The target is a helix-turn-helix domain-containing protein.

Target sequence: MLDFTNYPFANHLLAVVPEPEMALMAPHLKLQRLRAGELLSDSGETVKHVYFPTTAIVSMLFLMADGATAEVAAVGNEGVIGVPVLMGGATMPNRIEVRSGGYAYSMSAQIFKREFEQHGPVHKLMLLYIQALLTQIAQNALCNRHHHIVKQVSSWLLLTHDRLKSDELVVTQQLIATMLGVRREGVTEAAGKLQDAGLISMRRGHITVLDREGLEEHACECYGIVKREFRRLLLASAAEKEGATPIASPPPVYRRDRERERQVVCSGR

Starting nanobody, numbered sequentially along its chain: QLQLVESGGGLVQAGGSMRLSCAASRNIDDYIFGWHRQAPGKQRELVAKIVLSIQYYADSVKGRFTISRDNTKNTVYLQMNSLKVEDTAVYYCAAYKFMTTRDYWGQGTQVTVSS

The two are predicted to dock like this:
Amino acid sequence: MLDFTNYPFANHLLAVVPEPEMALMAPHLKLQRLRAGELLSDSGETVKHVYFPTTAIVSMLFLMADGATAEVAAVGNEGVIGVPVLMGGATMPNRIEVRSGGYAYSMSAQIFKREFEQHGPVHKLMLLYIQALLTQIAQNALCNRHHHIVKQVSSWLLLTHDRLKSDELVVTQQLIATMLGVRREGVTEAAGKLQDAGLISMRRGHITVLDREGLEEHACECYGIVKREFRRLLLASAAEKEGATPIASPPPVYRRDRERERQVVCSGR
Amino acid sequence: QLQLVESGGGLVQAGGSMRLSCAASRNIDDYIFGWHRQAPGKQRELVAKIVLSIQYYADSVKGRFTISRDNTKNTVYLQMNSLKVEDTAVYYCAAYKFMTTRDYWGQGTQVTVSS
């Protein structure tokens, strides 16, 4: 089996950078192994490197004053870590932690910022990525407030499964609860329903996706909206190379679940 | 779960042309495709890649090979012109869905270019 992870093109943002700009960036890209639990940046730290994951999954965490955390967004091979360096701040407002070990390309944040400031294709690509990332963050906020926990767990599992090569995910119910900002008991109940439906199986520290299509049917619309926005980023990049303006997708339509508002859990740590 | 079947390989004279096809078992709208080749005793190398409508080519084939896709037929093509003996290899179609890391490979098709 050939392994795409040894190319910068295994990161989908790098895959659409035009050849002249890639030739300038490539000497500065360094393949790094990232370990699960590794802290890439604490909140308020100066951004020194940007990371383009290939097989690693990196969490952008919001840290509350009492130590509770929630995942604002996850970044896999569709994205890049270190965006604040482009937005005028030199510091990360979020804690950046490796959720799933693997590989990423890193480069100097200063060098990447200079390429961004050329106002060429990399500049345009990064603005489109920032728009897609804002959509993901907004979806997480809406989903946490308005959707049943079974749908949230289903969407979280699908996004994680997308970013891994295995159907067996190394995840605990506590990790899911922490990342979704909900009580562990709710995750346990939701995962049990998914298992009873034959969609997943569980063993200590592991969840296996058995029926991907069925799991998609249980997910909230947020999963599809996030995927469509990142696909639109690629379409816009392709159309610009050809000199055409892409036809915009219809705006997302959001639906509220009919059950009572779910309780938000904040945990100290 | 995505199955890829290559066809169109065979024997061709140097300077000739050949078209490879990669038929997919399902809709390909959200997939990125690549053609790879492996010559005897060499490592497998990327020859061409298509991301939506954007094409990329290895330097050794630029101007001679064209990758294209027909989403209505769930098929990706590699048009190979001005073939050289060094193009002799097993050619593999590969794909992965956008925002995922799981890749899918065909079994390969032999292309032999004789002088």

None of these binders has been made or assayed; all structures and binding effects are computed.

The first mutant carries Y96->Q in CDR3, where the tyrosine only grazes target F9 and H12. Predicted binding shows a gain over the starting design, and the mutant becomes the reference, the best design so far and the basis for further edits. Q96 hydrogen-bonds to target H12, and its slimmer side chain probably fits this site better than the ring.

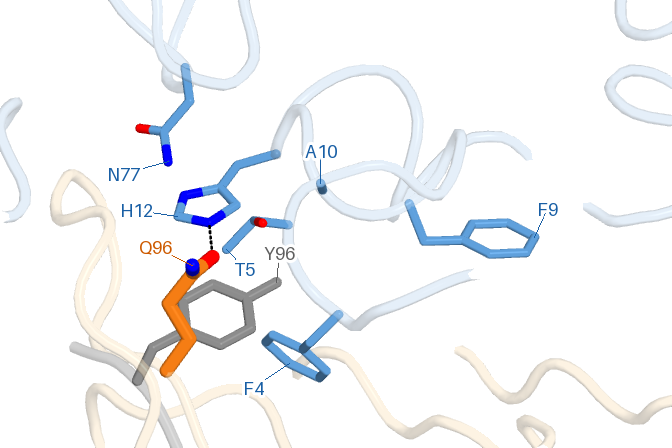
Y96->Q, with the old side chain in gray, the new one in orange and target residues, including F4, F9 and H12, in blue. The close-ups each come from a single predicted structure, whose polar contacts are dashed; the text follows the consensus of the predictions, so the two can differ.

V51->A shortens a CDR2 residue that rests against target A15 and V16. Under this edit, predicted affinity moves upward, and A51 is kept. Alanine retains the contact with target A15, while binder K49 gains a hydrogen bond to that residue's backbone and binder L46 engages target Y7 and F9. Removing bulk may let the neighboring surface settle closer.

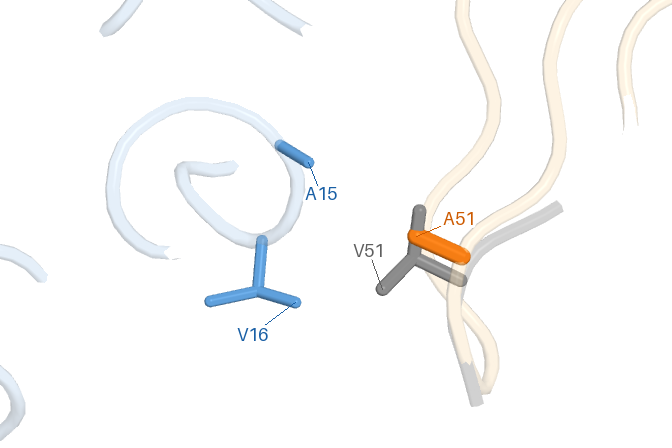
V51->A beside target A15 and V16.

Q96->Y and M99->I come together in CDR3. In the reference, Q96 contacts target F4 and H12, while M99 lies against target E78, K227 and F230 and hydrogen-bonds through its backbone to H12 and K227. The predicted outcome is a large loss of affinity, so the reference stands. I99 preserves the methionine's contacts, but Y96 loses the glutamine's packing and hydrogen bond. Given the first mutant, the tyrosine probably contributes, although a cost from the branched isoleucine cannot be excluded.

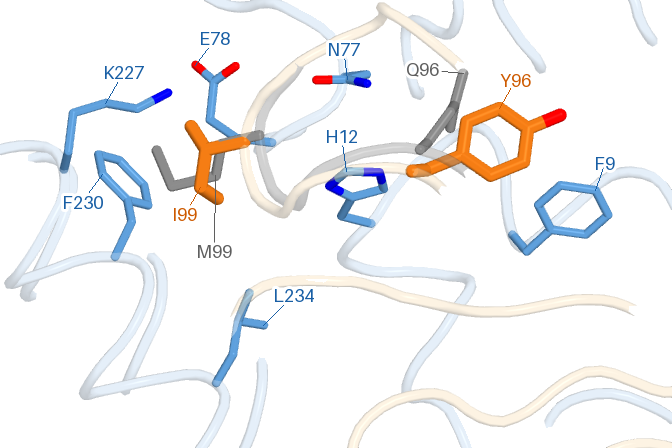
Q96->Y and M99->I with target F9, H12, E78, K227 and F230.

I54->V in CDR2 is paired with T100->S in CDR3. I54 touches target V16, P18 and K241; T100 meets target D162 and makes a backbone hydrogen bond to N77. Modelled binding is about level with the reference, and neither edit is adopted. V54 trades target K241 for V17, S100 hydrogen-bonds to the backbone of target D162, and binder L46 loses its bond to target Y7. These small exchanges may offset one another.

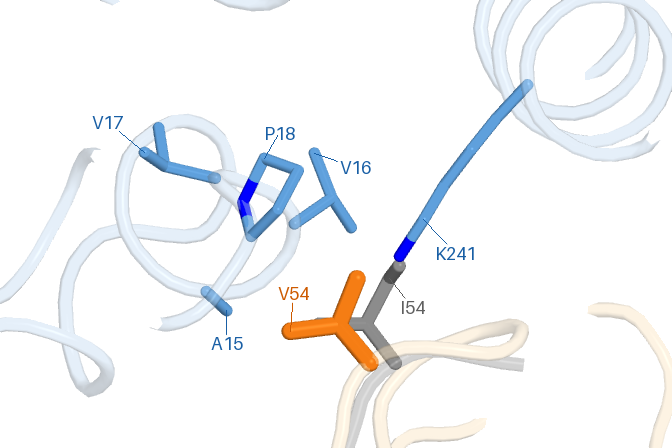
I54->V near target V16, V17, P18 and K241.

D29->Q alters a CDR1 residue that only brushes target R231, and M99->D replaces the methionine lying against target E78, K227 and F230. Under these edits, computed affinity hardly moves, and the reference is unchanged. D99 keeps the backbone hydrogen bonds and forms a salt bridge with target K227, but repulsion from nearby E78 may cancel the benefit. Binder Q29 remains peripheral.

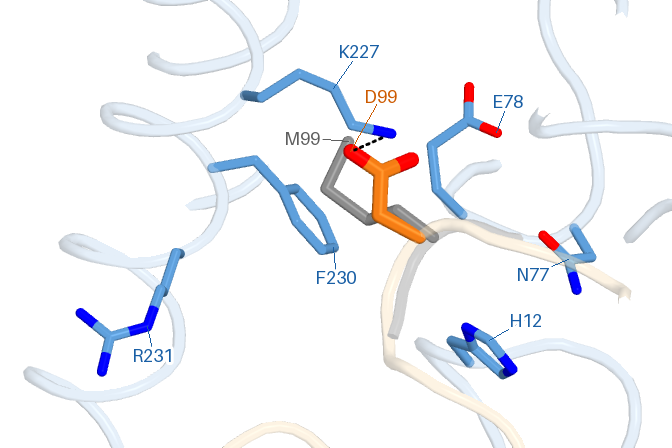
M99->D among target H12, E78, K227 and F230.

R102->G removes a CDR3 arginine that forms a salt bridge with target D167 and a hydrogen bond to the backbone of target K165. The prediction is a loss of affinity, and arginine stays. Glycine makes neither interaction and scarcely reaches target L164. The missing polar contacts are the likely cause, perhaps compounded by a more flexible loop.

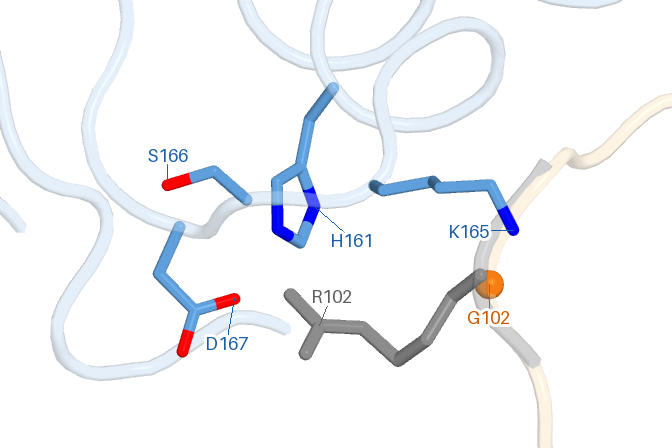
R102->G beside target K165, S166 and D167.

Q96->L replaces the glutamine that sits against target F4 and hydrogen-bonds to H12. Predicted binding is at rough parity with the reference, which keeps Q96. Leucine contacts both residues without a hydrogen bond, and binder D103 loses its salt bridge to target K165. Since glutamine and leucine fare alike while tyrosine fares worse, fit seems to matter more here than polarity.

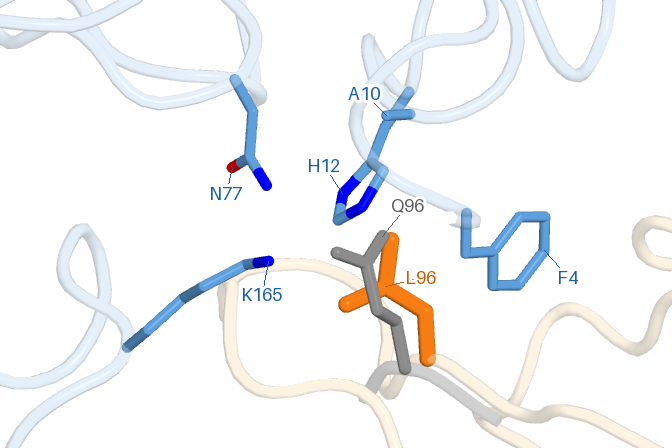
Q96->L with target F4, H12 and K165.

A95->F and D103->V change opposite ends of CDR3. A95 has no stable target contact, whereas D103 touches target F4 and pairs with K165, though it lies near the like-charged D3. Under the two edits, expected affinity moves downward, and both are dropped. F95 still finds no steady partner, V103 only skims target F4, and binder L46 loses contact with target F9. The lost salt bridge, the added bulk at binder position 95, or both could be responsible.

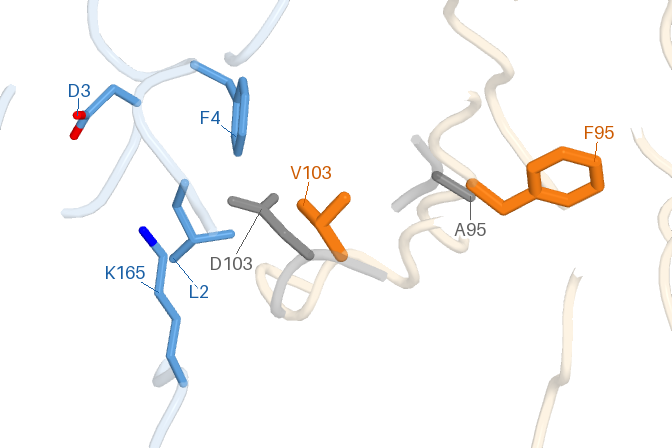
A95->F and D103->V with target L2, D3, F4 and K165.

K97->D reverses the charge of a CDR3 residue in marginal contact with target H12. The predicted outcome is a large loss of affinity, and the reference is retained. The mutant cannot be placed reliably on the target, so contacts offer no explanation. The lysine may help shape the loop, or a negative charge may be poorly tolerated here.

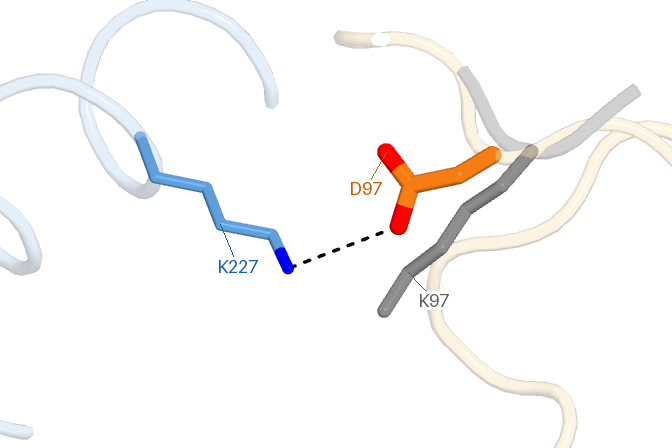
K97->D with target K227.

I54->V returns, now with T101->A in CDR3. I54 contacts target V16, P18 and K241; T101 touches target N77 and R163 and hydrogen-bonds to the backbone of D162, R163 and L164. Computed binding shows a gain over the reference, and both edits are carried forward. V54 rests on target V16. A101 keeps the backbone bond to target D162, nestles against R163 and L164, and adds a backbone bond to K165. Valine was earlier part of a neutral pair, which suggests that a closer fit of alanine helps, but neither edit is tested alone.

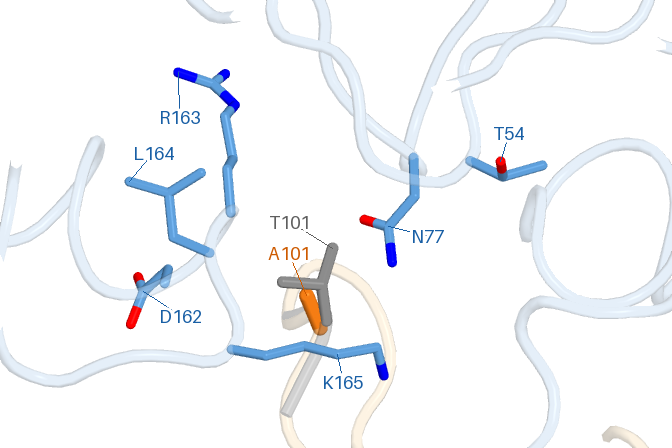
T101->A beside target N77, D162, R163, L164 and K165.

D29->I is combined with T100->Y. D29 now just reaches target L235, while T100 contacts target D162 and bonds through its backbone to N77. Under this pair, predicted affinity rises, and the mutant becomes the reference. Y100 keeps the threonine's contacts and extends to target K227, whereas I29 only grazes target R231. An aromatic ring lying along the lysine's aliphatic chain is a plausible reason, although removing the charge at binder position 29 may also count.

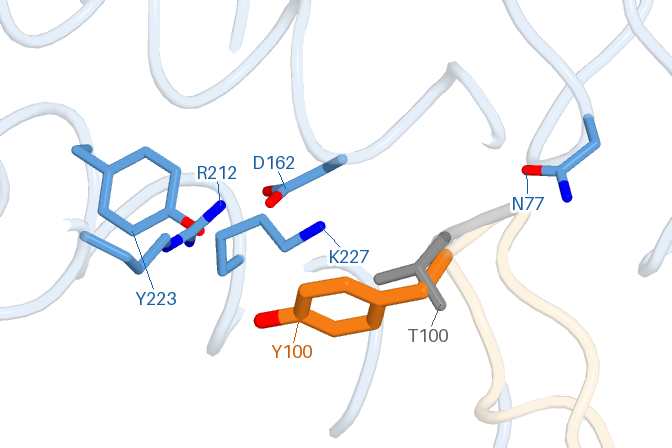
T100->Y among target N77, D162, R212, Y223 and K227.

K97->T puts a small neutral residue in place of the lysine that lightly touches target H12. A loss of affinity is predicted, and K97 remains. Threonine touches target H12 just as lightly, but binder A94 and W105 lose their contacts with target F4 and D3, respectively. Together with the aspartate result, this suggests that the lysine acts indirectly, perhaps by supporting the conformation of CDR3.

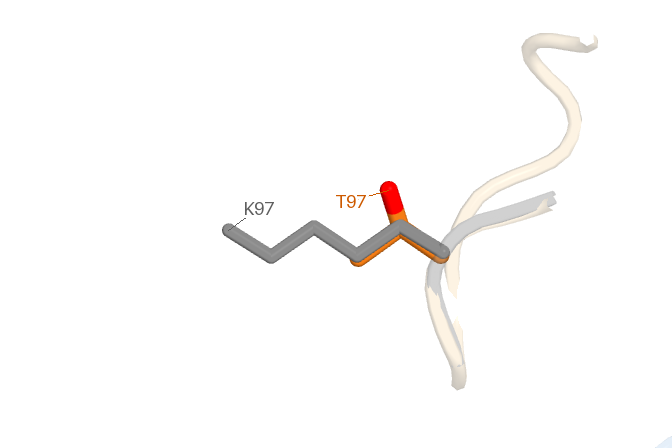
K97->T, with no target residue close enough to be drawn.

M99->S shortens a side chain that now lies against target E78, F230 and R231. Modelled binding is about equal to that of the reference, which keeps methionine. Serine preserves the backbone bonds to target H12 and K227, still touches F230 and adds a hydrogen bond to K227, although binder L46 loses its bond to target Y7 and binder A94 leaves target F4. The backbone at this position appears to matter more than a long hydrophobic side chain.

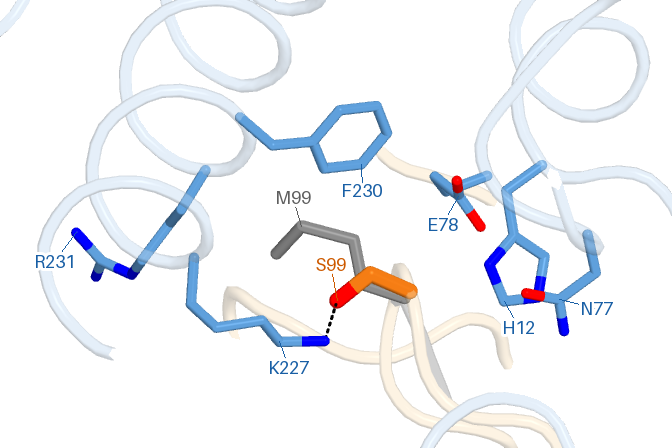
M99->S with target H12, E78, K227, F230 and R231.

M99->W and D103->Y introduce two aromatic residues. M99 has backbone bonds to target H12 and K227, and D103 a salt bridge to target K165. Under these edits, computed affinity falls, and neither is kept. W99 reaches target L234 but loses the bond to K227. Y103 lies against target F4 and K165 without the charge pair, and binder A101 loses its backbone bond to that lysine. The added packing apparently fails to repay the lost polar interactions, though the two edits' effects cannot be separated.

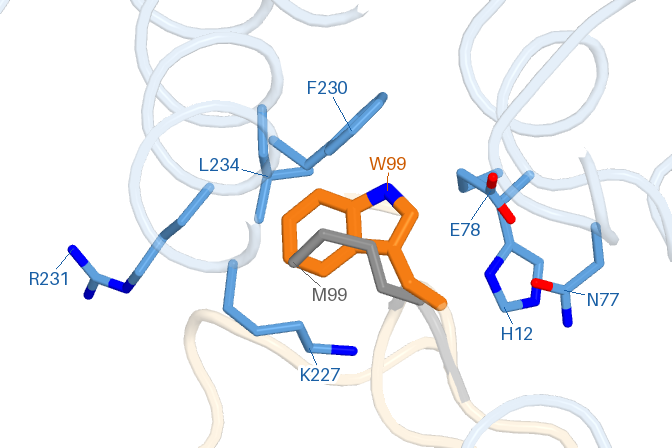
M99->W among target H12, E78, K227, F230, R231 and L234.

F98->N replaces a CDR3 ring that sits against target H12, V16 and L234. The predicted outcome is a large loss of affinity, and phenylalanine stays. No reliable binding arrangement emerges for the mutant. A small polar amide probably cannot cover this largely hydrophobic patch.

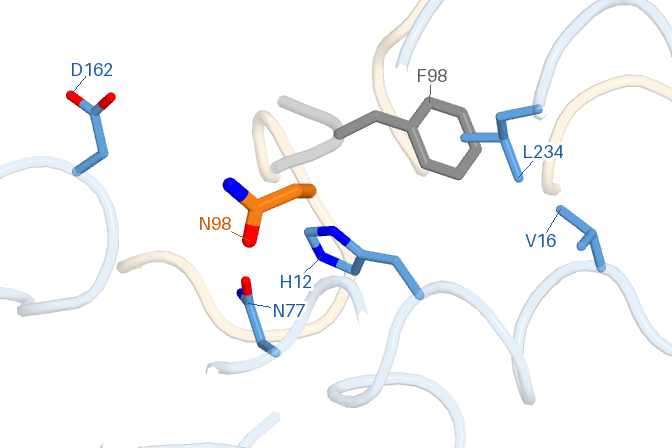
F98->N laid onto the reference pose, with target H12, V16 and L234.

The best design overall combines D29->I, V51->A, I54->V, Y96->Q, T100->Y and T101->A. It is predicted to bind far better than the starting nanobody, and its interface is modelled with confidence.

Final sequence: QLQLVESGGGLVQAGGSMRLSCAASRNIIDYIFGWHRQAPGKQRELVAKIALSVQYYADSVKGRFTISRDNTKNTVYLQMNSLKVEDTAVYYCAAQKFMYARDYWGQGTQVTVSS

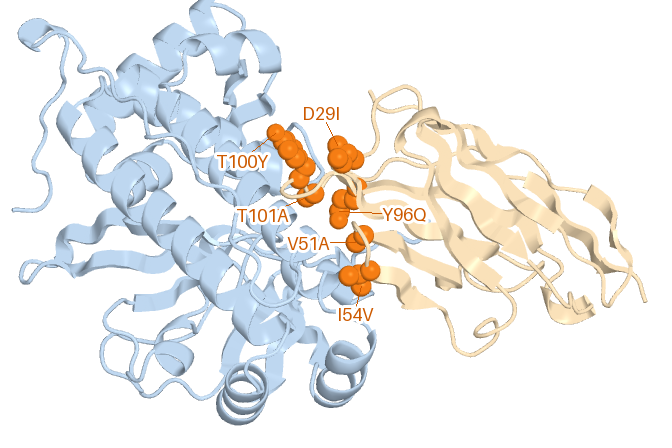
The final complex, with the target in pale blue, the binder in pale orange and the side chains that differ from the start as orange spheres.

Against this target, the predictions favor an interface carried mainly by CDR3. Binder position 98 is best served by a hydrophobic ring against target H12, V16 and L234, and position 96 by a medium-sized residue, glutamine or leucine, against target F4 and H12. Binder positions 99 to 101 supply backbone hydrogen bonds to target H12, K227, N77, D162 and K165, with methionine or serine equally acceptable at 99. Binder Y100 and A101 are favored, though each only as part of a paired edit. The predictions also favor keeping binder R102 opposite target D167, probably binder D103 opposite target K165, and binder K97 despite its slight direct contact. In CDR2, they prefer a small residue at 51 facing target A15.

The binder changes they disfavor are tyrosine at 96, aspartate or threonine at 97, asparagine at 98 and glycine at 102. On the weaker evidence of paired edits, they also argue against phenylalanine at 95, isoleucine or tryptophan at 99, and loss of the negative charge at 103.